Shaping a nanobody for a site on aspartyl-tRNA synthetase

Oily side chains gain from being buried, while charged ones give up their water only at a cost. This site on a bacterial aspartyl-tRNA synthetase mixes the two: leucines and methionines lie near arginines and glutamates, spread over helices, a strand and the end of the chain. A binder has to cover the first kind while accommodating the second.

The target, possibly a single domain of the enzyme: MQIILNQTERDILFRQDPTTRHDGGYQSFLIHLQKNTNRATGDLTLTMQDLEKIPRYAFDYGNGGWEGRLKNIFQRHLGLRLGRE

The starting nanobody: QVQLVETGGGLVQAGGSLRLSCAASGRSIIIGTMAWFRQAPGTEREFVALIVLLRKTNYADSVKGRFVISRDNDKNMAYLQMNSLKSEDTAIYYCGARGLFYRGSRYRPDGYEYWGQGTQVTVSS

The two are predicted to dock like this:
């Protein structure tokens, strides 16, 4: 599944420091998303696993920062519930 | 726009199995829900099974335990494995799809934007 991130969405995604990829599952997931994004065009390819992780990290860990950030990246593409029913 | 093509229909003896496939192409939107409906002569199109983007499923009571819906988002495919088929399962089976933001009941035909042309399933006794 391919989406195109606008500049604001890219800036938010790429603000995550790649050296944090081993800090936890959320940070590793953001760095994985960076690797699948063309920063110049905004092209991002999402796997089924990615589509499951986005709402899981946003909603299931009780972390408002994670929720806010993932909404700011993905809400325009996946809706308010980030693709979850 | 999205185009849907069903395959896998045919003639089968009661107690037998068939697997239906639905291929989606021409993508310009994220497909949220894919579903199977069926229509026998003289009846309205009825809900059989659905699967949402994150693979949650629902089934009509008449097929629970016998039919299994699945999807492959990378191939834009939906599948209906039909086991323990009965003569009452004889119908034209239609694949339906809807975008992620589309509204309406997922259990009703008017809740779907895109339809295939159908594939005939005939269960002989």
């Amino acid at each position: 599944m391919q989406i195109i991130l606008n500049q604001t969405e890219r800036d938010i995604l790429f603000r995550q420091d790649p050296t944090t990829r081993h800090d936890g599952g959320y940070q590793s997931f953001l760095i994985h998303l960076q690797k699948n994004t063309n920063r110049a065009t905004g092209d991002l390819t999402l796997t089924m696993q990615d589509l499951e992780k986005i709402p899981r990290y946003a909603f299931d860990y009780g972390n408002g920062g994670w929720e806010g950030r993932l909404k700011n990246i993905f809400q325009r593409h996946l809706g308010l519930r980030l693709g979850r029913e | 726009q999205v185009q849907l093509v069903e395959t896998g229909g045919g003639l089968v003896q009661a107690g037998g199995s068939l697997r239906l496939s639905c291929a989606a192409s021409g993508r310009s939107i994220i497909i949220g829900t894919m579903a199977w409906f069926r229509q026998a002569p003289g009846t309205e199109r009825e809900f059989v099974a659905l699967i949402v983007l994150l693979r949650k499923t629902n089934y009509a009571d008449s097929v629970k335990g016998r039919f299994v819906i699945s999807r492959d988002n990378d191939k834009n495919m939906a599948y209906l494995q039909m086991n323990s088929l009965k003569s009452e399962d004889t119908a034209i089976y239609y694949c339906g799809a809807r975008g992620l933001f589309y509204r309406g009941s997922r259990y009703r035909p008017d809740g779907y934007e895109y339809w295939g042309q159908g594939t005939q399933v005939t269960v002989s006794s």

All structures and binding changes here are computed, and none has been checked by experiment. Residues are numbered sequentially along each chain, not by an antibody scheme, and CDR1, CDR2 and CDR3 are the nanobody's binding loops. Mutations are always in the binder, and each design is built on and compared with the current lead. At first that is the starting nanobody, which has no reliably modelled position on the target.

Design 1. After Arg55→Ser/Lys56→Thr, predicted binding is reduced. Two long, positive CDR2 side chains become short hydroxyl-bearing ones. Neither version docks convincingly, so the loss cannot be traced to a contact.

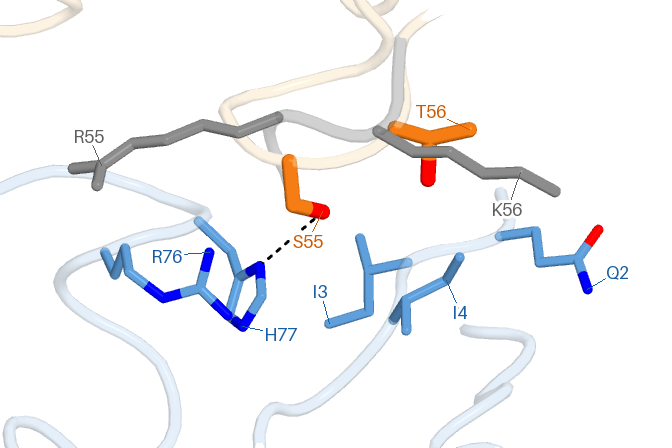
Arg55→Ser/Lys56→Thr near target Ile3, Arg76 and His77, with the old binder laid onto the new pose, old side chains gray, new ones orange and target residues blue. Only one of the repeated predictions is pictured each time, with dashes for its possible hydrogen bonds; the description keeps to bonds found in a majority of the models.

Design 2. Carrying Ile30→Val/Leu53→Ile, the binder is expected to attach less firmly. Both changes are conservative, trimming a carbon in CDR1 and moving a branch point in CDR2. The placement stays uncertain and offers no explanation.

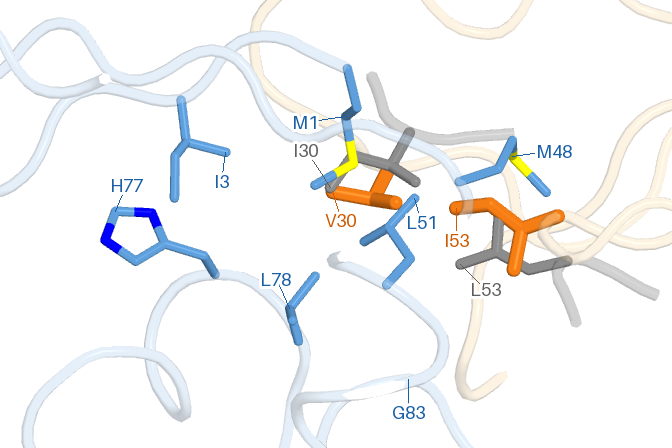
Ile30→Val/Leu53→Ile with target Met1, Ile3, Met48 and Leu51.

Design 3. Modelling Leu53→Asn/Lys56→Gly suggests poorer binding. CDR2 trades an oily side chain for an amide and gains a flexible glycine. A looser loop could cost more to order, though there is no dependable structure to test that idea.

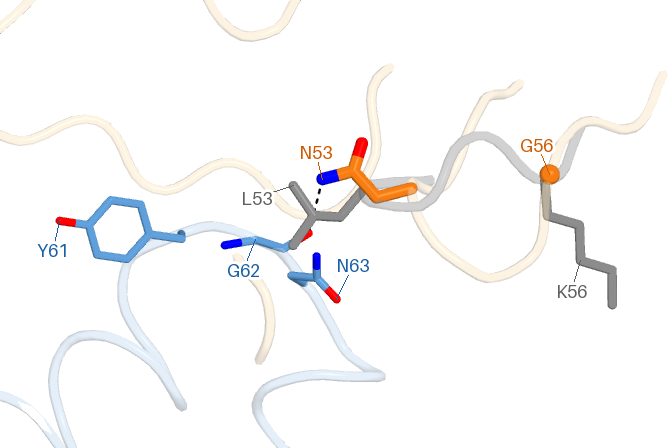
Leu53→Asn/Lys56→Gly near target Tyr61, Gly62 and Asn63, with the old binder laid onto the new pose.

Design 4. Val52→Thr/Leu53→Phe seems to diminish predicted affinity. Threonine puts a hydroxyl into a valine-sized side chain, and phenylalanine adds a ring next door. These CDR2 changes still leave the binder without a clear seat.

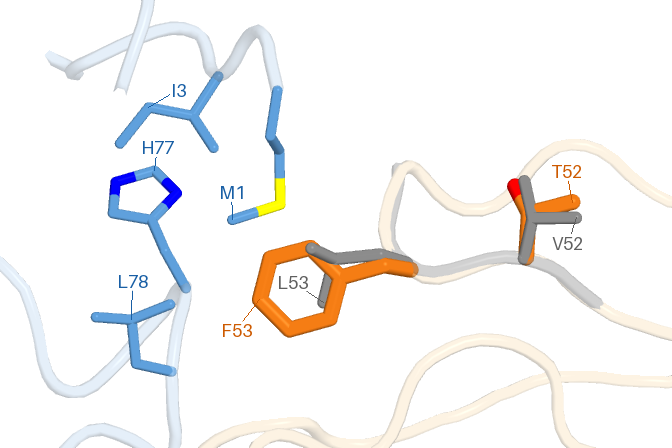
Val52→Thr/Leu53→Phe near target Met1, Ile3, His77 and Leu78, with the old binder laid onto the new pose.

Design 5. Adding Leu100→Tyr/Phe101→Ile should make binding weaker, by the calculation. In CDR3, the aromatic and aliphatic side chains effectively swap places. No trustworthy contacts emerge to show which change matters.

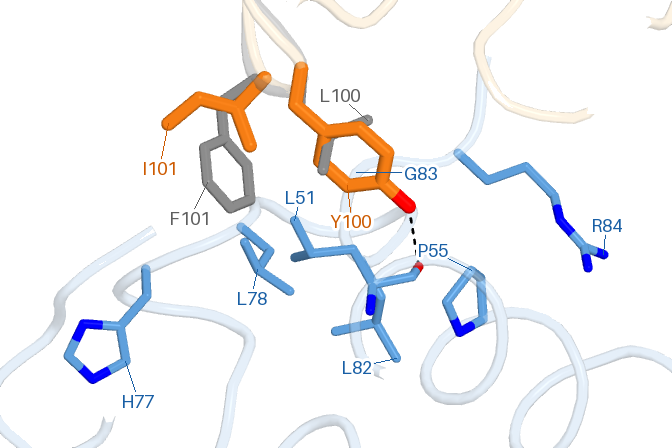
Leu100→Tyr/Phe101→Ile near target Leu51, His77 and Leu78, with the old binder laid onto the new pose.

Design 6. Computed binding after Leu54→Gly/Arg106→Glu is reduced. CDR2 loses a nonpolar side chain and CDR3 has a charge reversed. With the docking unresolved, either could be responsible.

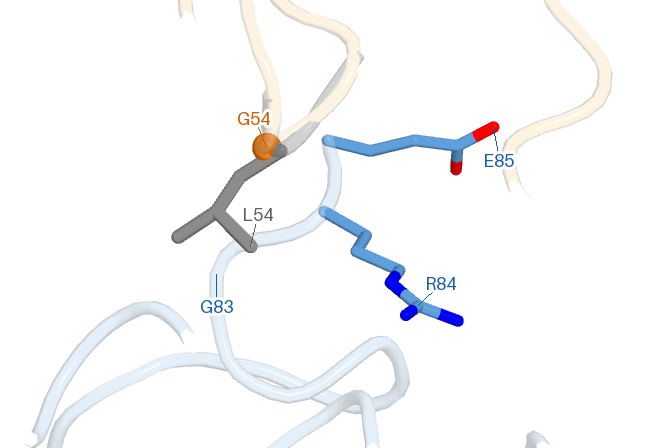
Leu54→Gly near target Gly83, Arg84 and Glu85, with the old binder laid onto the new pose.

Design 7. With Ile30→Phe/Arg55→Trp, the binder is predicted to hold the target less firmly. Large rings in CDR1 and CDR2 offer more surface to bury, but the model finds no convincing place for them.

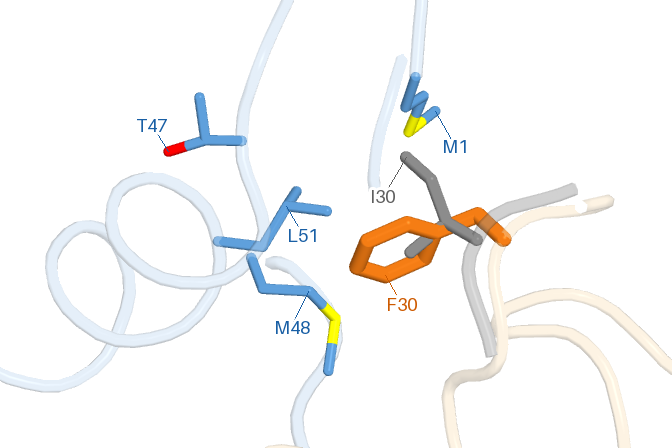
Ile30→Phe near target Met1, Met48 and Leu51, with the old binder laid onto the new pose.

Design 8. Evaluating Ile30→Tyr/Arg55→Thr points to poorer predicted binding. The same positions now take a more polar ring and a small neutral residue. Again no defined interface appears, and the starting nanobody remains the current lead.

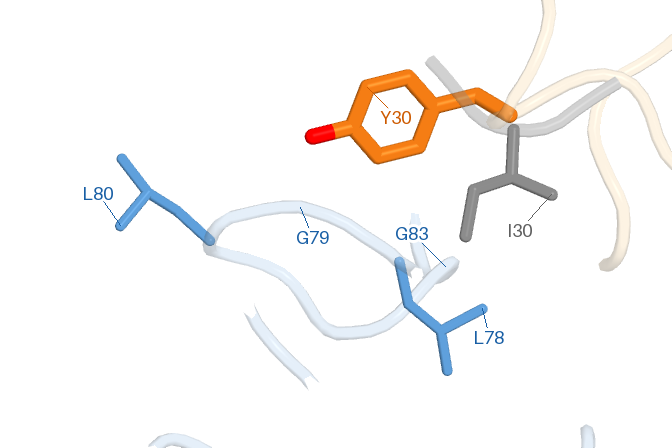
Ile30→Tyr near target Leu78, Gly79 and Leu80, with the old binder laid onto the new pose.

Design 9. Thr33→Ser/Phe101→Leu appears to enhance modelled affinity. A credible complex now takes shape. Ser33 in CDR1 hydrogen-bonds to Glu85, the last residue of the target chain, while Leu101 in CDR3 rests against the target's helical Leu78. The smaller side chains may let both loops approach more closely, although their contributions cannot be separated. This becomes the current lead.

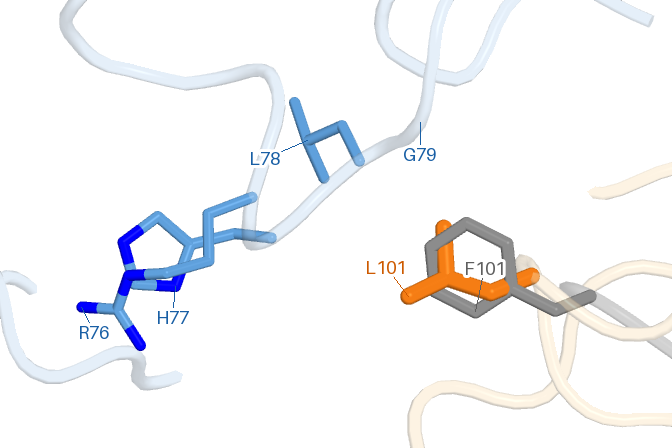
Phe101→Leu with target Arg76, His77, Leu78 and Gly79.

Design 10. Introducing Leu100→Met/Arg106→Phe is expected to make binding weaker. In the current lead, Leu100 lies against target Leu78 and Gly83, and Arg106 forms a salt bridge with Glu85. Methionine is more flexible than leucine, and phenylalanine cannot pair with a charge. Either may explain why the docking becomes unreliable.

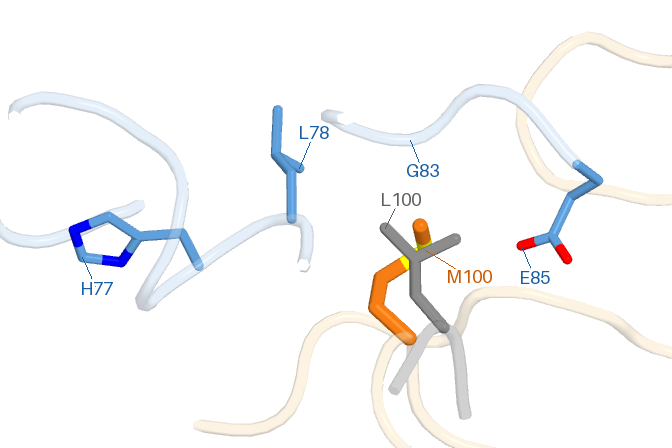
Leu100→Met with target His77, Leu78, Gly83 and Glu85.

Design 11. Predicted binding after Leu54→Arg/Leu100→Met is sharply reduced. Leu54 normally sits against the target helix at Leu51 and Glu52. Arginine might in principle pair with that glutamate, but it also brings a charge up to a leucine, and no stable placement results. The accompanying loss of Leu100's branched shape may share the blame.

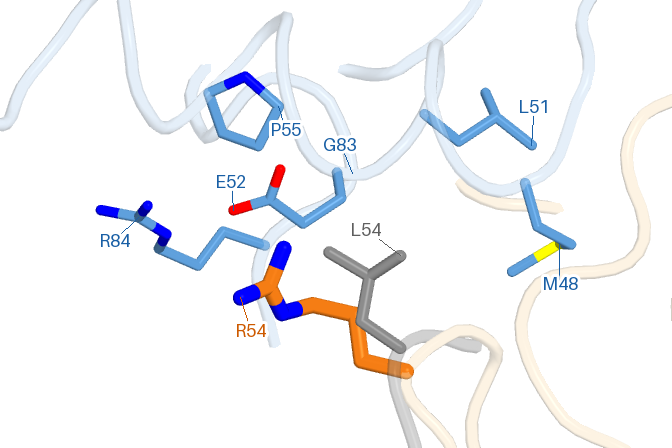
Leu54→Arg with target Leu51, Glu52, Pro55 and Arg84.

Design 12. Carrying Lys56→Met/Leu100→Phe, the binder is predicted to attach far less firmly. Lys56 only grazes target Glu85, whereas Leu100 nestles against Leu78 and Gly83. The model no longer settles on a complex. A ring may fit poorly in leucine's place, though the lost positive charge could also count.

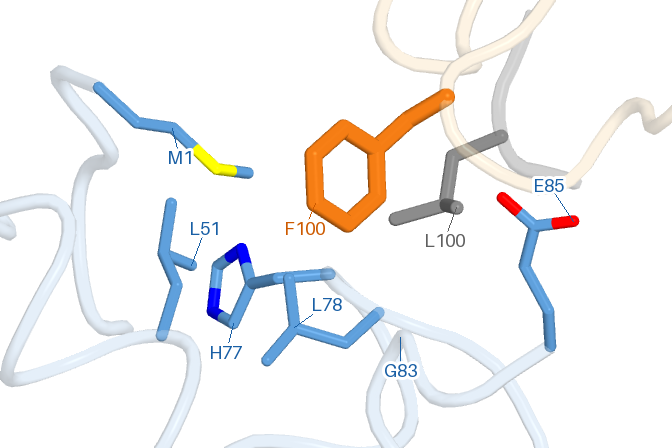
Leu100→Phe with target Leu51, Leu78, Gly83 and Glu85.

Design 13. Modelling Ser28→Asp/Val52→Ile suggests poorer binding. Ser28 in CDR1 has no lasting contact with the target, but Val52 presses on Glu85. The binder's position becomes uncertain, perhaps because isoleucine's extra carbon crowds that glutamate. An effect of the new negative charge is not excluded.

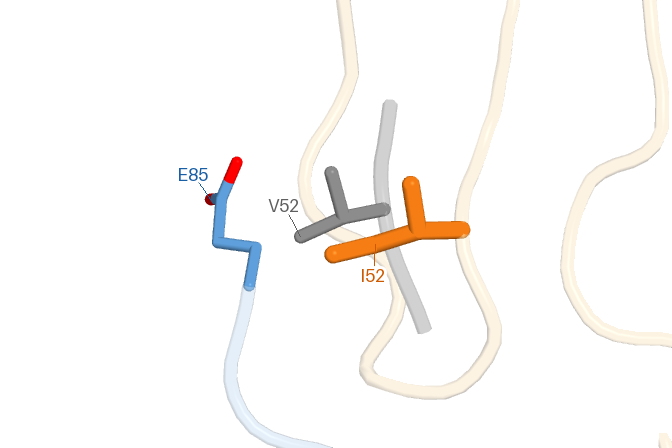
Val52→Ile with target Glu85.

Design 14. Val52→His/Leu54→Trp seems to diminish computed affinity greatly. Rings replace the valine beside target Glu85 and the leuc­ine against Leu51 and Glu52, and no reliable pose survives. Too much bulk on this face of CDR2 is a plausible reading.

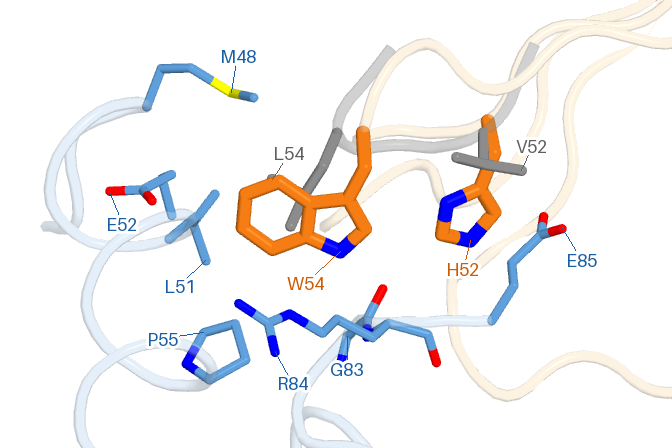
Val52→His/Leu54→Trp with target Leu51, Glu52, Arg84 and Glu85.

Design 15. Adding Gly32→Arg/Leu101→Phe is predicted to make binding much weaker. Gly32 in CDR1 just brushes target Glu85, and there may be no room for arginine despite its complementary charge. Meanwhile the leucine touching target Leu78 reverts to the original phenylalanine. The complex loses definition, and either change could be the cause.

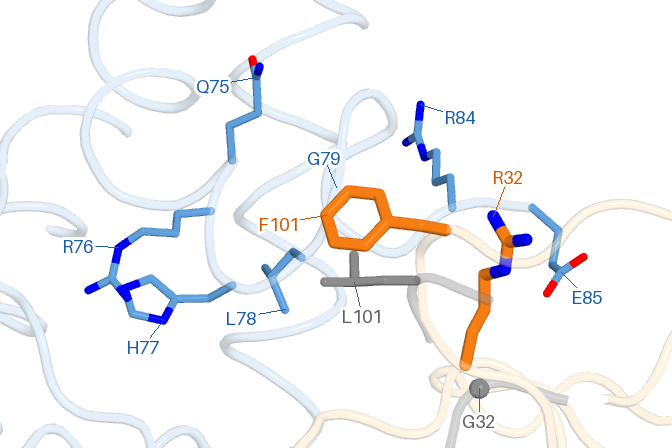
Gly32→Arg/Leu101→Phe with target His77, Leu78, Arg84 and Glu85.

Design 16. Modelled binding after Leu53→Ser/Lys56→Asn is greatly reduced. Leu53 has only glancing contact with target Met48, Leu51 and Glu85, and Lys56 with Glu85, yet the variant has no dependable placement. Such light contacts do not explain so large a drop; these residues may help shape CDR2.

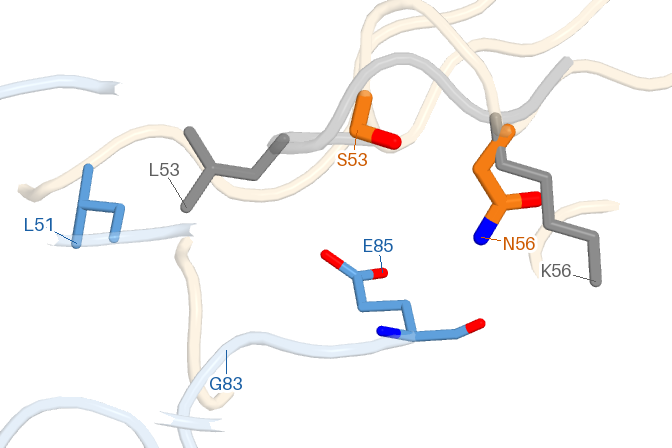
Leu53→Ser/Lys56→Asn near target Leu51, Gly83 and Glu85, with the variant laid onto the earlier design's pose.

Design 17. With Ile30→Arg/Ser33→Gly, the binder is expected to attach less firmly. Ile30 covers Met1 and Ile3 on the target's opening strand, an oily patch ill suited to a charge. Glycine also removes the hydroxyl Ser33 can offer to Glu85. Both plausibly contribute, and the docking turns doubtful.

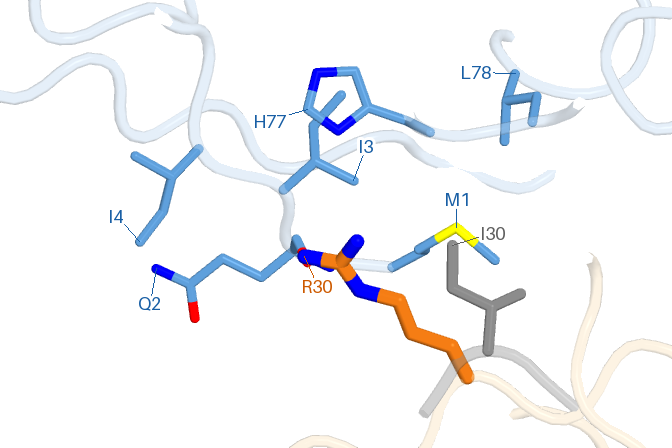
Ile30→Arg with target Met1, Ile3, His77 and Leu78.

Design 18. Evaluating Leu101→Ser/Arg106→Gln suggests poorer predicted binding. Here the complex holds together. Ser101 merely skims target Gly79 where leucine leaned on Leu78, and Gln106 hydrogen-bonds to Glu85 where arginine made a salt bridge. The lost nonpolar contact, the lost charge or both probably account for the decline.

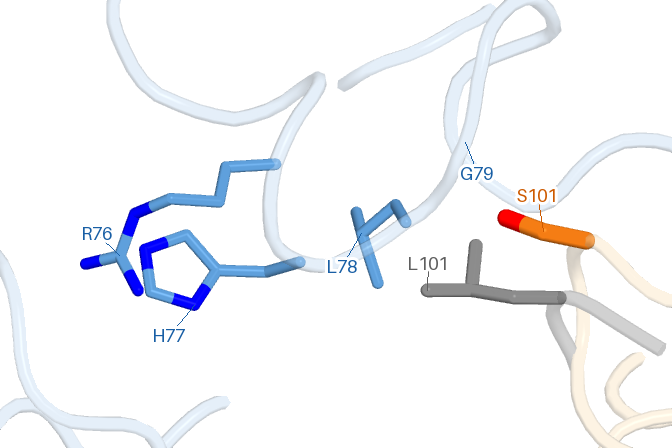
Leu101→Ser with target Arg76, His77, Leu78 and Gly79.

Design 19. Val52→Ala/Asp110→Glu appears to enhance predicted affinity greatly. Ala52 hardly reaches target Glu85, which valine pressed against, and CDR3 position 110 makes no steady contact before or after. The gains lie elsewhere: binder Ser33 and Leu53 form backbone hydrogen bonds with Glu85, and Leu54 meets target Gly83, even as Arg106 loses its salt bridge. Alanine may leave room for the target's tail to settle in, consistent with the poorer results of designs carrying threonine, isoleucine or histidine here. Glu110 could still contribute indirectly. Both mutations are kept.

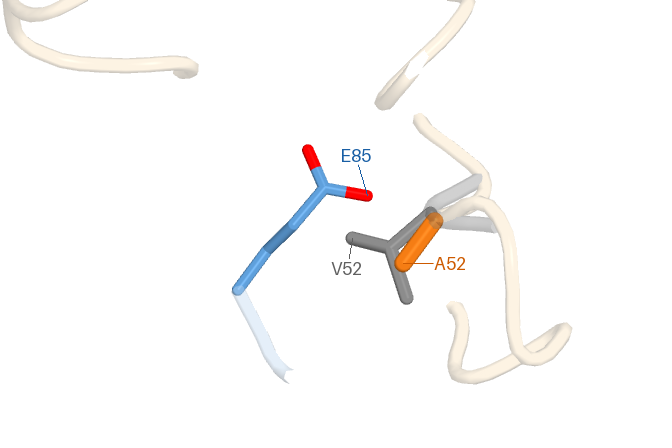
Val52→Ala with target Glu85.

The best design overall is design 19, which carries Thr33→Ser/Val52→Ala/Phe101→Leu/Asp110→Glu. It is predicted to bind far better than the start, with moderate confidence in the modelled interface.

Its sequence: QVQLVETGGGLVQAGGSLRLSCAASGRSIIIGSMAWFRQAPGTEREFVALIALLRKTNYADSVKGRFVISRDNDKNMAYLQMNSLKSEDTAIYYCGARGLLYRGSRYRPEGYEYWGQGTQVTVSS

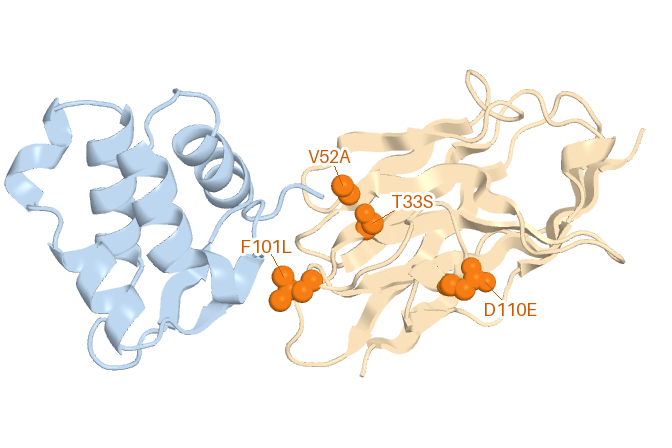
The whole final complex, with the target pale blue, the binder pale orange and side chains that differ from the start as orange spheres.

What does this target want? Mutations always came in pairs, so preferences at single positions are inferences. The predictions favor a close-fitting cradle for the target's terminal Glu85: a small hydroxyl at binder position 33, a small side chain at 52, and backbone hydrogen bonds through 33 and 53. Arg106 still lies against that glutamate, but its salt bridge appears dispensable.

Around this polar center, the predictions favor medium-sized aliphatic side chains. Binder Leu100 and Leu101 share target Leu78, with Leu100 also reaching Gly83 and Glu85. Leu54 covers target Leu51, Gly83 and Arg84, and Ile30 covers Met1. The framework's Asn73 adds a contact with target Met48.

The models argue against added bulk at binder positions 32 and 52, against rings or charges at 30 and 54, and against replacing the leucines at 100 and 101. Leu53 and Lys56 are also best left alone, since every design that altered either is predicted to bind less well.